The starting design is an 89-residue minibinder of four helices, set against a bacterial DNA-binding transcriptional regulator of the ArsR family.

Target sequence: MTSSEERAGQDAEARADAFFHALADRTRRDILRRVLAGEHSVSTLAERYDMSFAAVQKHVAVLERAGLLTKRRVGRQALATGDVEAVRSMSAMLTELEGIWRGRVARMDDLLAEPSGPAAITEETTTAAPTTEKD

Starting binder: SSIIRQRAVLSAFLTLLEAKRERMEAEGEASSEDRRRAERLRDEVEYAKENVGEDEEAVESAFSAAMEFLYEDETTADILDILLSVLNQ

This is the structural model for those sequences.
Amino acid sequence: MTSSEERAGQDAEARADAFFHALADRTRRDILRRVLAGEHSVSTLAERYDMSFAAVQKHVAVLERAGLLTKRRVGRQALATGDVEAVRSMSAMLTELEGIWRGRVARMDDLLAEPSGPAAITEETTTAAPTTEKD
Amino acid sequence: SSIIRQRAVLSAFLTLLEAKRERMEAEGEASSEDRRRAERLRDEVEYAKENVGEDEEAVESAFSAAMEFLYEDETTADILDILLSVLNQ
């Protein structure tokens, strides 16, 4: 593995760790769902929760540091938008691993369904160690 | 690329497993069996992560066991549901 590949792997792992740590809190998960569905000011987000504005700001900051949302300033307001591409990138990694597993199960089913397939493999199981070898 | 992505998913599972362990301890509800199960799974996932591309059976086993265990946890299942909701599938 090259140094460039090693760094890319470490960055991906760090990003995954940060994503899941940020989502351990129920309020942060709810905030993320809302900002993925549309842009919200931090003040309008704060109106939805029974906590102080400062507490909501802390949750938003945790999500922002984890790369799950971005903020932009419009006048005196901070508008938060979920980072759909960052979330989709993480989701794609999970789906890729699931797809590898599903592909292996499908191939196994195909082998079991083909009676004319690897006859040699079948006979292998019945002849424990016949390589007397000549080796 | 595929190796990097598989390692990242397994790393995420370690993070989720640690978060679940912390919740179990904070709530004081973890049985000794649950703690041992979580510890064995963490070790299995760590081994699989270190051996992606070399021990495919270990990766498959760790992935299956981790998914089963993590979906038993409401917090973790909710996290996974959010991640899956942004895919057009």

All structures and binding effects here are computed estimates, which only experiments could confirm.

Binder helix 1 lays V9 against target M93, L94 and L97, and L16 against target F20. Helix 3 brings F63 to target L97. Helix 4 rests I79 and L83 on target F20, while D78 forms salt bridges with target R29 and R33. Residues belong to the binder unless marked as the target's. Each step starts from the baseline, the best design so far.

Q: How does L80->P/L83->K/L84->R change binding?

A: It is predicted to erode binding severely, so the baseline stays. These helix 4 leucines face the target, with L83 against target F20 and M90 and the others only grazing it. The variant cannot be placed reliably, so its contacts are unknown. Proline may break the helix, and lysine may bury a charge, but their effects cannot be separated.

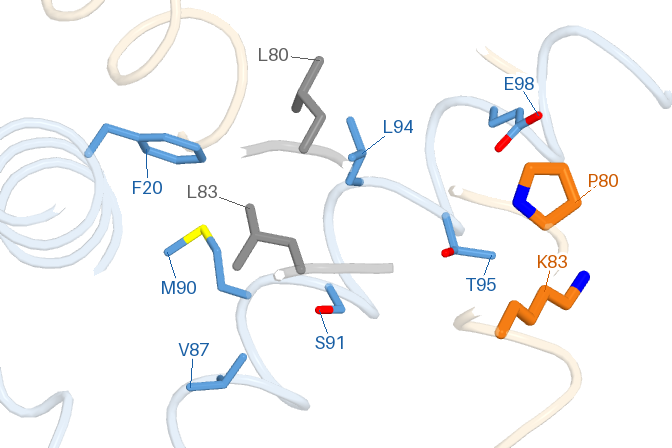
L83->K and L80->P are overlaid on the earlier pose near target F20, M90 and L94, with old side chains gray, new ones orange and target residues blue. Here and below, any dashes link polar atoms that lie close in one sampled model; only those that persist from model to model count as bonds in the text.

Q: What is the binding outcome of A12->G/S32->E/A77->R?

A: Greatly improved predicted binding, and all three mutations carry forward. A12 in helix 1 rests on target F20, whereas glycine only skims target A16, D17 and F20. Positions 32 and 77 make no lasting contact before or after, though E74 gains a salt bridge with target R26. Losing the methyl group may let the binder settle better, but no mutation can be credited alone.

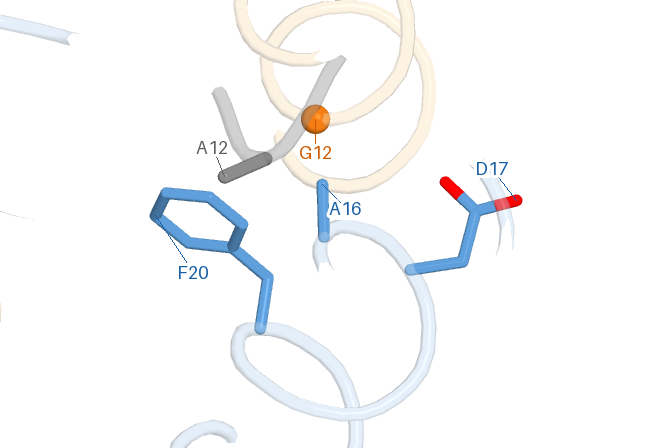
A12->G is shown beside target A16, D17 and F20.

Q: How is L10->E expected to compare with the baseline?

A: Binding is expected to be greatly impaired, so leucine stays. L10 in helix 1 touches target L97, while glutamate finds no stable partner. The binder shifts, making some new contacts but pulling I4 off target A8 and G9. A charge probably suits this nonpolar neighbor poorly.

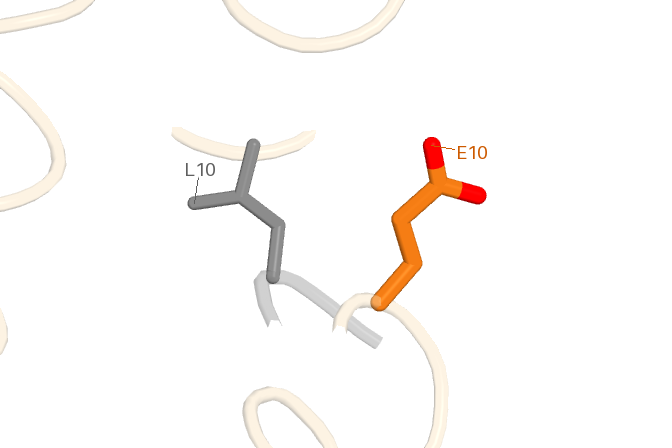
L10->E is shown with the old binder laid onto the new pose and no target residue close enough to draw.

Q: Does Q6->H/D78->E/I82->L push affinity up or down?

A: Neither direction, by prediction, and the baseline stands. In helix 1, histidine keeps target L97 but loses target I100. In helix 4, glutamate keeps the salt bridge to target R29 but not to target R33, and leucine trades target R29 for target L23. These fairly conservative swaps seem to preserve enough of the original chemistry.

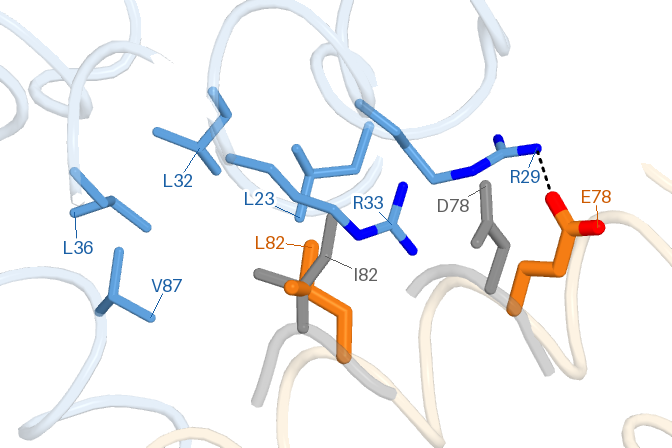
I82->L and D78->E appear with target L23, R29 and R33.

Q: Suppose R7->Y is introduced. What happens to binding?

A: It would probably weaken, as modelled, so arginine stays. R7 in helix 1 only brushes target E13. Tyrosine hydrogen-bonds to that residue and also touches target G9. These added contacts do not explain the decline.

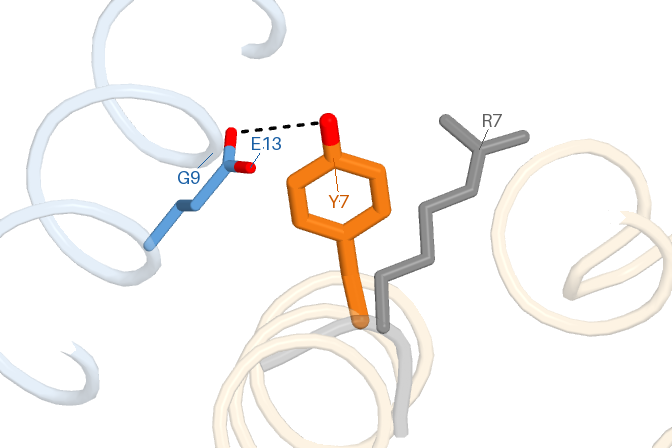
R7->Y is shown next to target G9 and E13.

Q: Does L84->Y reduce affinity for the target?

A: No, predicted affinity increases, and Y84 joins the baseline. Leucine at this helix 4 position has no persistent contact, whereas tyrosine hydrogen-bonds to target E98. Its longer reach and hydroxyl tip likely give it access to a polar partner that leucine cannot use.

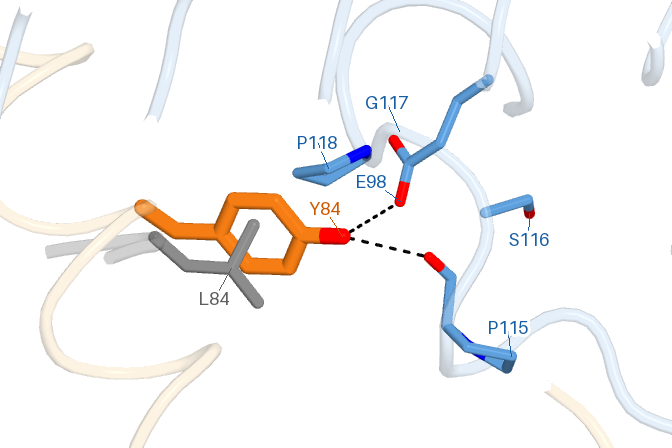
L84->Y appears with target E98 and the target stretch from P115 to P118.

Q: What does I82->Y do to binding?

A: It erodes modelled binding and is not kept. I82 in helix 4 lies against target R29 and R33, while tyrosine meets target R33 and L36. Nearby T75 and D78 lose their packing against target R29, although I79 gains some. With leucine tolerated here earlier, the ring may simply be too bulky.

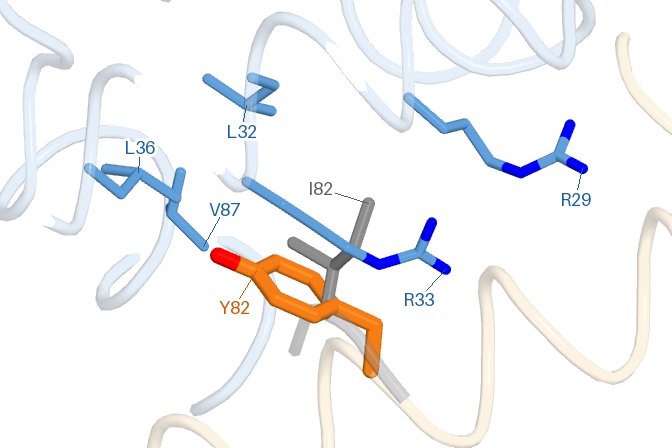
I82->Y is shown among target R29, R33 and L36.

Q: How would you characterise the outcome of A19->D/V59->L?

A: Improved binding is predicted, and both mutations carry forward. In helix 1, aspartate turns a glancing contact with target A24 into a closer one. In helix 3, leucine reaches target L97, where valine has no steady contact. Fuller cover of that hydrophobic patch plausibly helps, though neither mutation is tested alone.

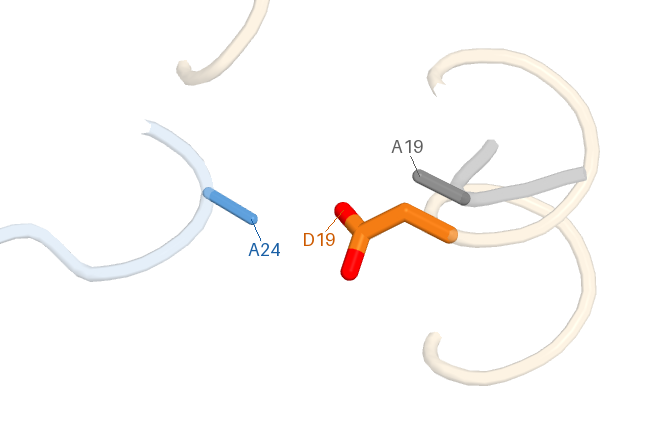
A19->D is shown beside target A24.

Q: What is expected of E68->D relative to the baseline?

A: Computed binding is comparable, so E68 stays. Neither side chain at this helix 3 position engages the target, and shortening it while keeping its charge probably changes little.

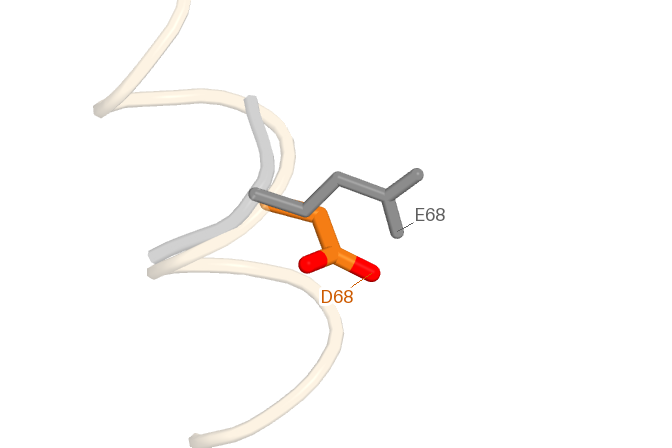
E68->D is shown with no target residue near enough to draw.

Q: Which way does I4->V/F63->Y move affinity?

A: Neither way, the predictions suggest, and the baseline holds. Valine in helix 1 keeps target G9 but loses target A8. Tyrosine in helix 3 retains the ring's contacts with target L97, E98 and W101 and adds a hydrogen bond to target E98. A small loss and gain may cancel, or both may be negligible.

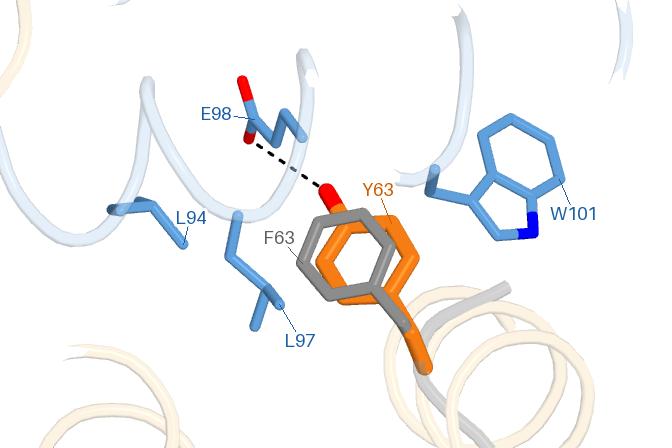
F63->Y appears with target L94, L97, E98 and W101.

Q: If K20->A is introduced, what becomes of binding?

A: It is predicted to improve, and A20 enters the baseline. Neither lysine nor alanine at this helix 1 position holds a target contact. Some contacts elsewhere even disappear, including a salt bridge from D81 to target R33, so the contacts leave the gain unexplained.

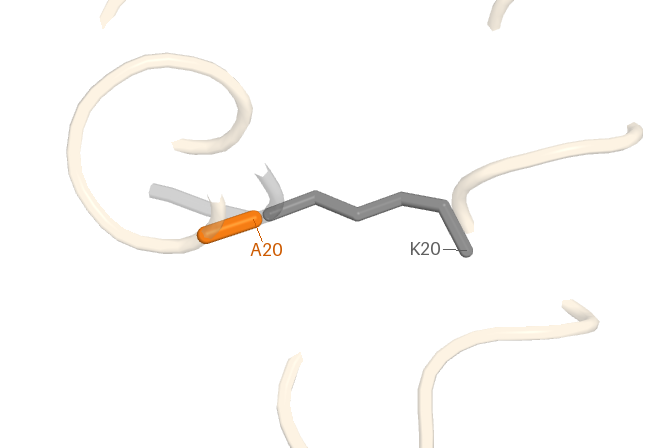
K20->A is shown with no target residue within drawing range.

Q: Does K49->Y/L83->W lower affinity?

A: Yes, predicted affinity falls sharply, and neither mutation is kept. In helix 2, tyrosine replaces a salt bridge to target E13 with a hydrogen bond. In helix 4, tryptophan keeps leucine's contacts with target F19, F20 and M90 and also reaches target L23, L68, V87 and L94. Those extra neighbors may reflect crowding, though the lost charge pair could also be responsible.

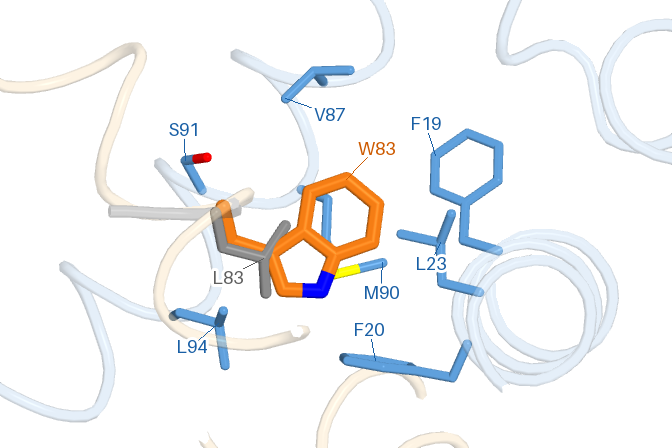
L83->W is shown among target F19, F20, L23, M90 and L94.

Q: How does S11->A/R23->E/M67->F alter binding?

A: It strongly erodes computed binding, so the baseline stays. Alanine in helix 1 loses serine's hydrogen bond to target D17. Position 23 has no stable contact either way, and phenylalanine in helix 3 leans on target E98, which methionine only grazes. The missing hydroxyl is a plausible cause, but it is not isolated.

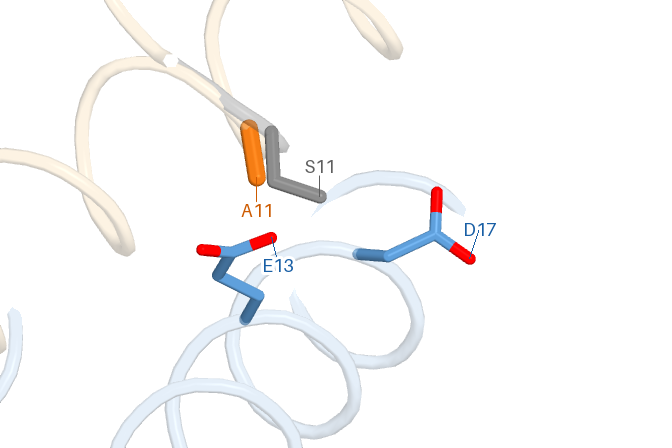
S11->A appears beside target E13 and D17.

Q: What binding outcome follows from T15->P?

A: Greatly impaired binding is predicted, so threonine stays. T15 hydrogen-bonds to target D17 and nestles against target F20 and H21, while proline merely touches target D17. Lacking both a hydroxyl and a backbone amide hydrogen, proline probably removes a polar anchor and distorts helix 1.

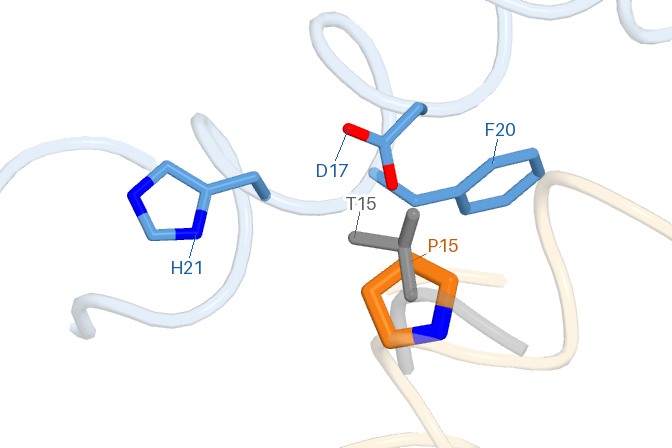
T15->P is shown with target D17, F20 and H21.

Q: Where is R5->K/F63->R/T75->Y expected to stand against the baseline?

A: Far below it in predicted binding, so none is kept. Lysine in helix 1 preserves the salt bridge to target E96, and tyrosine in helix 4 sits more firmly on target A24 and R29. Arginine at 63 keeps target L97 but loses target L94 and E98. Since tyrosine is tolerated at 63, trading the ring for a charge is the likeliest cause, though unproven.

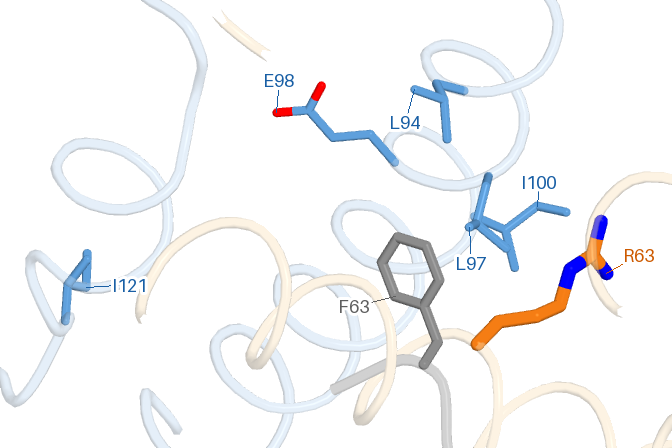
F63->R appears near target L94, L97, E98 and I100.

Q: Would you say L10->Y/V86->T/L87->K pushes affinity up or down?

A: Neither, as computed, and the baseline is unchanged. Y10 lies against target L97, offering a nonpolar surface that the earlier glutamate lacks. In helix 4, threonine keeps target V87 and makes a backbone hydrogen bond with target R88, while lysine trades target S91 for a hydrogen bond to target T95. This end of the helix seems to accept polar side chains.

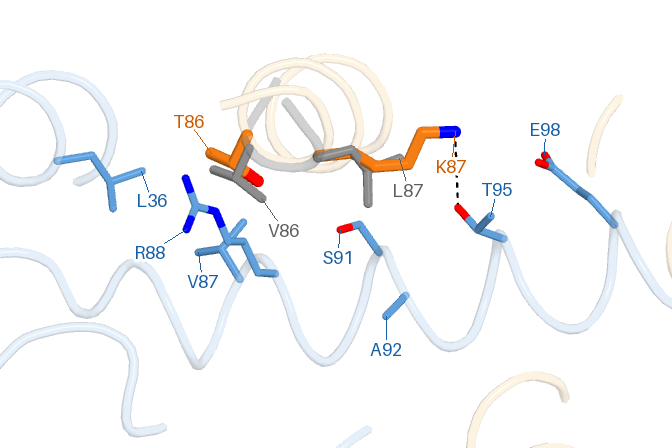
V86->T and L87->K are shown with target V87, R88, S91 and T95.

The best design overall carries A12->G/A19->D/K20->A/S32->E/V59->L/A77->R/L84->Y and is predicted to bind far better than the start.

Final binder: SSIIRQRAVLSGFLTLLEDARERMEAEGEASEEDRRRAERLRDEVEYAKENVGEDEEALESAFSAAMEFLYEDETTRDILDILYSVLNQ

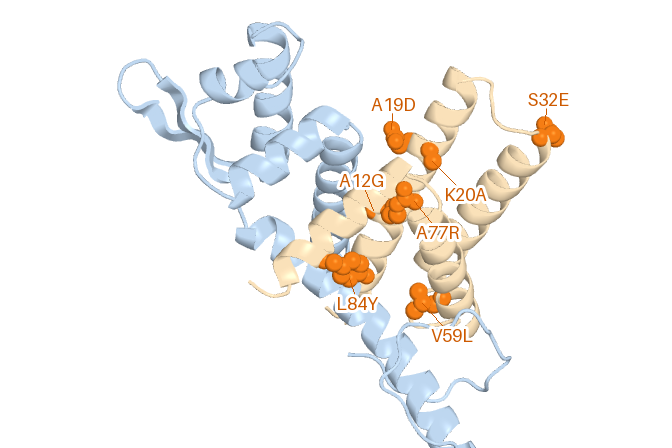
The whole final complex shows the target in pale blue and the binder in pale orange, with side chains that differ from the start as orange spheres.

The predictions favor a hydrophobic center of well-fitted side chains. L16, I79 and L83 cover target F20, while V9, F13, L59 and an aromatic residue at 63 cover the patch around target L94 and L97. Position 82 suits a medium aliphatic side chain. Glycine at 12 and aspartate at 19 belong to favored combinations, and alanine at 20 is favored on its own.

Around that center, the favored designs keep matched polar partners: salt bridges from R5, K49, E60 and D78 to target E96, E13, R104 and the R29 and R33 pair, respectively, and hydrogen bonds from S11 and T15 to target D17 and from Y84 to target E98. The predictions argue against proline in the contacting helices, glutamate at 10 and tyrosine at 7 or 82. Less certainly, because other mutations accompany them, they also disfavor a charge at 63 or 83 and an oversized ring at 83.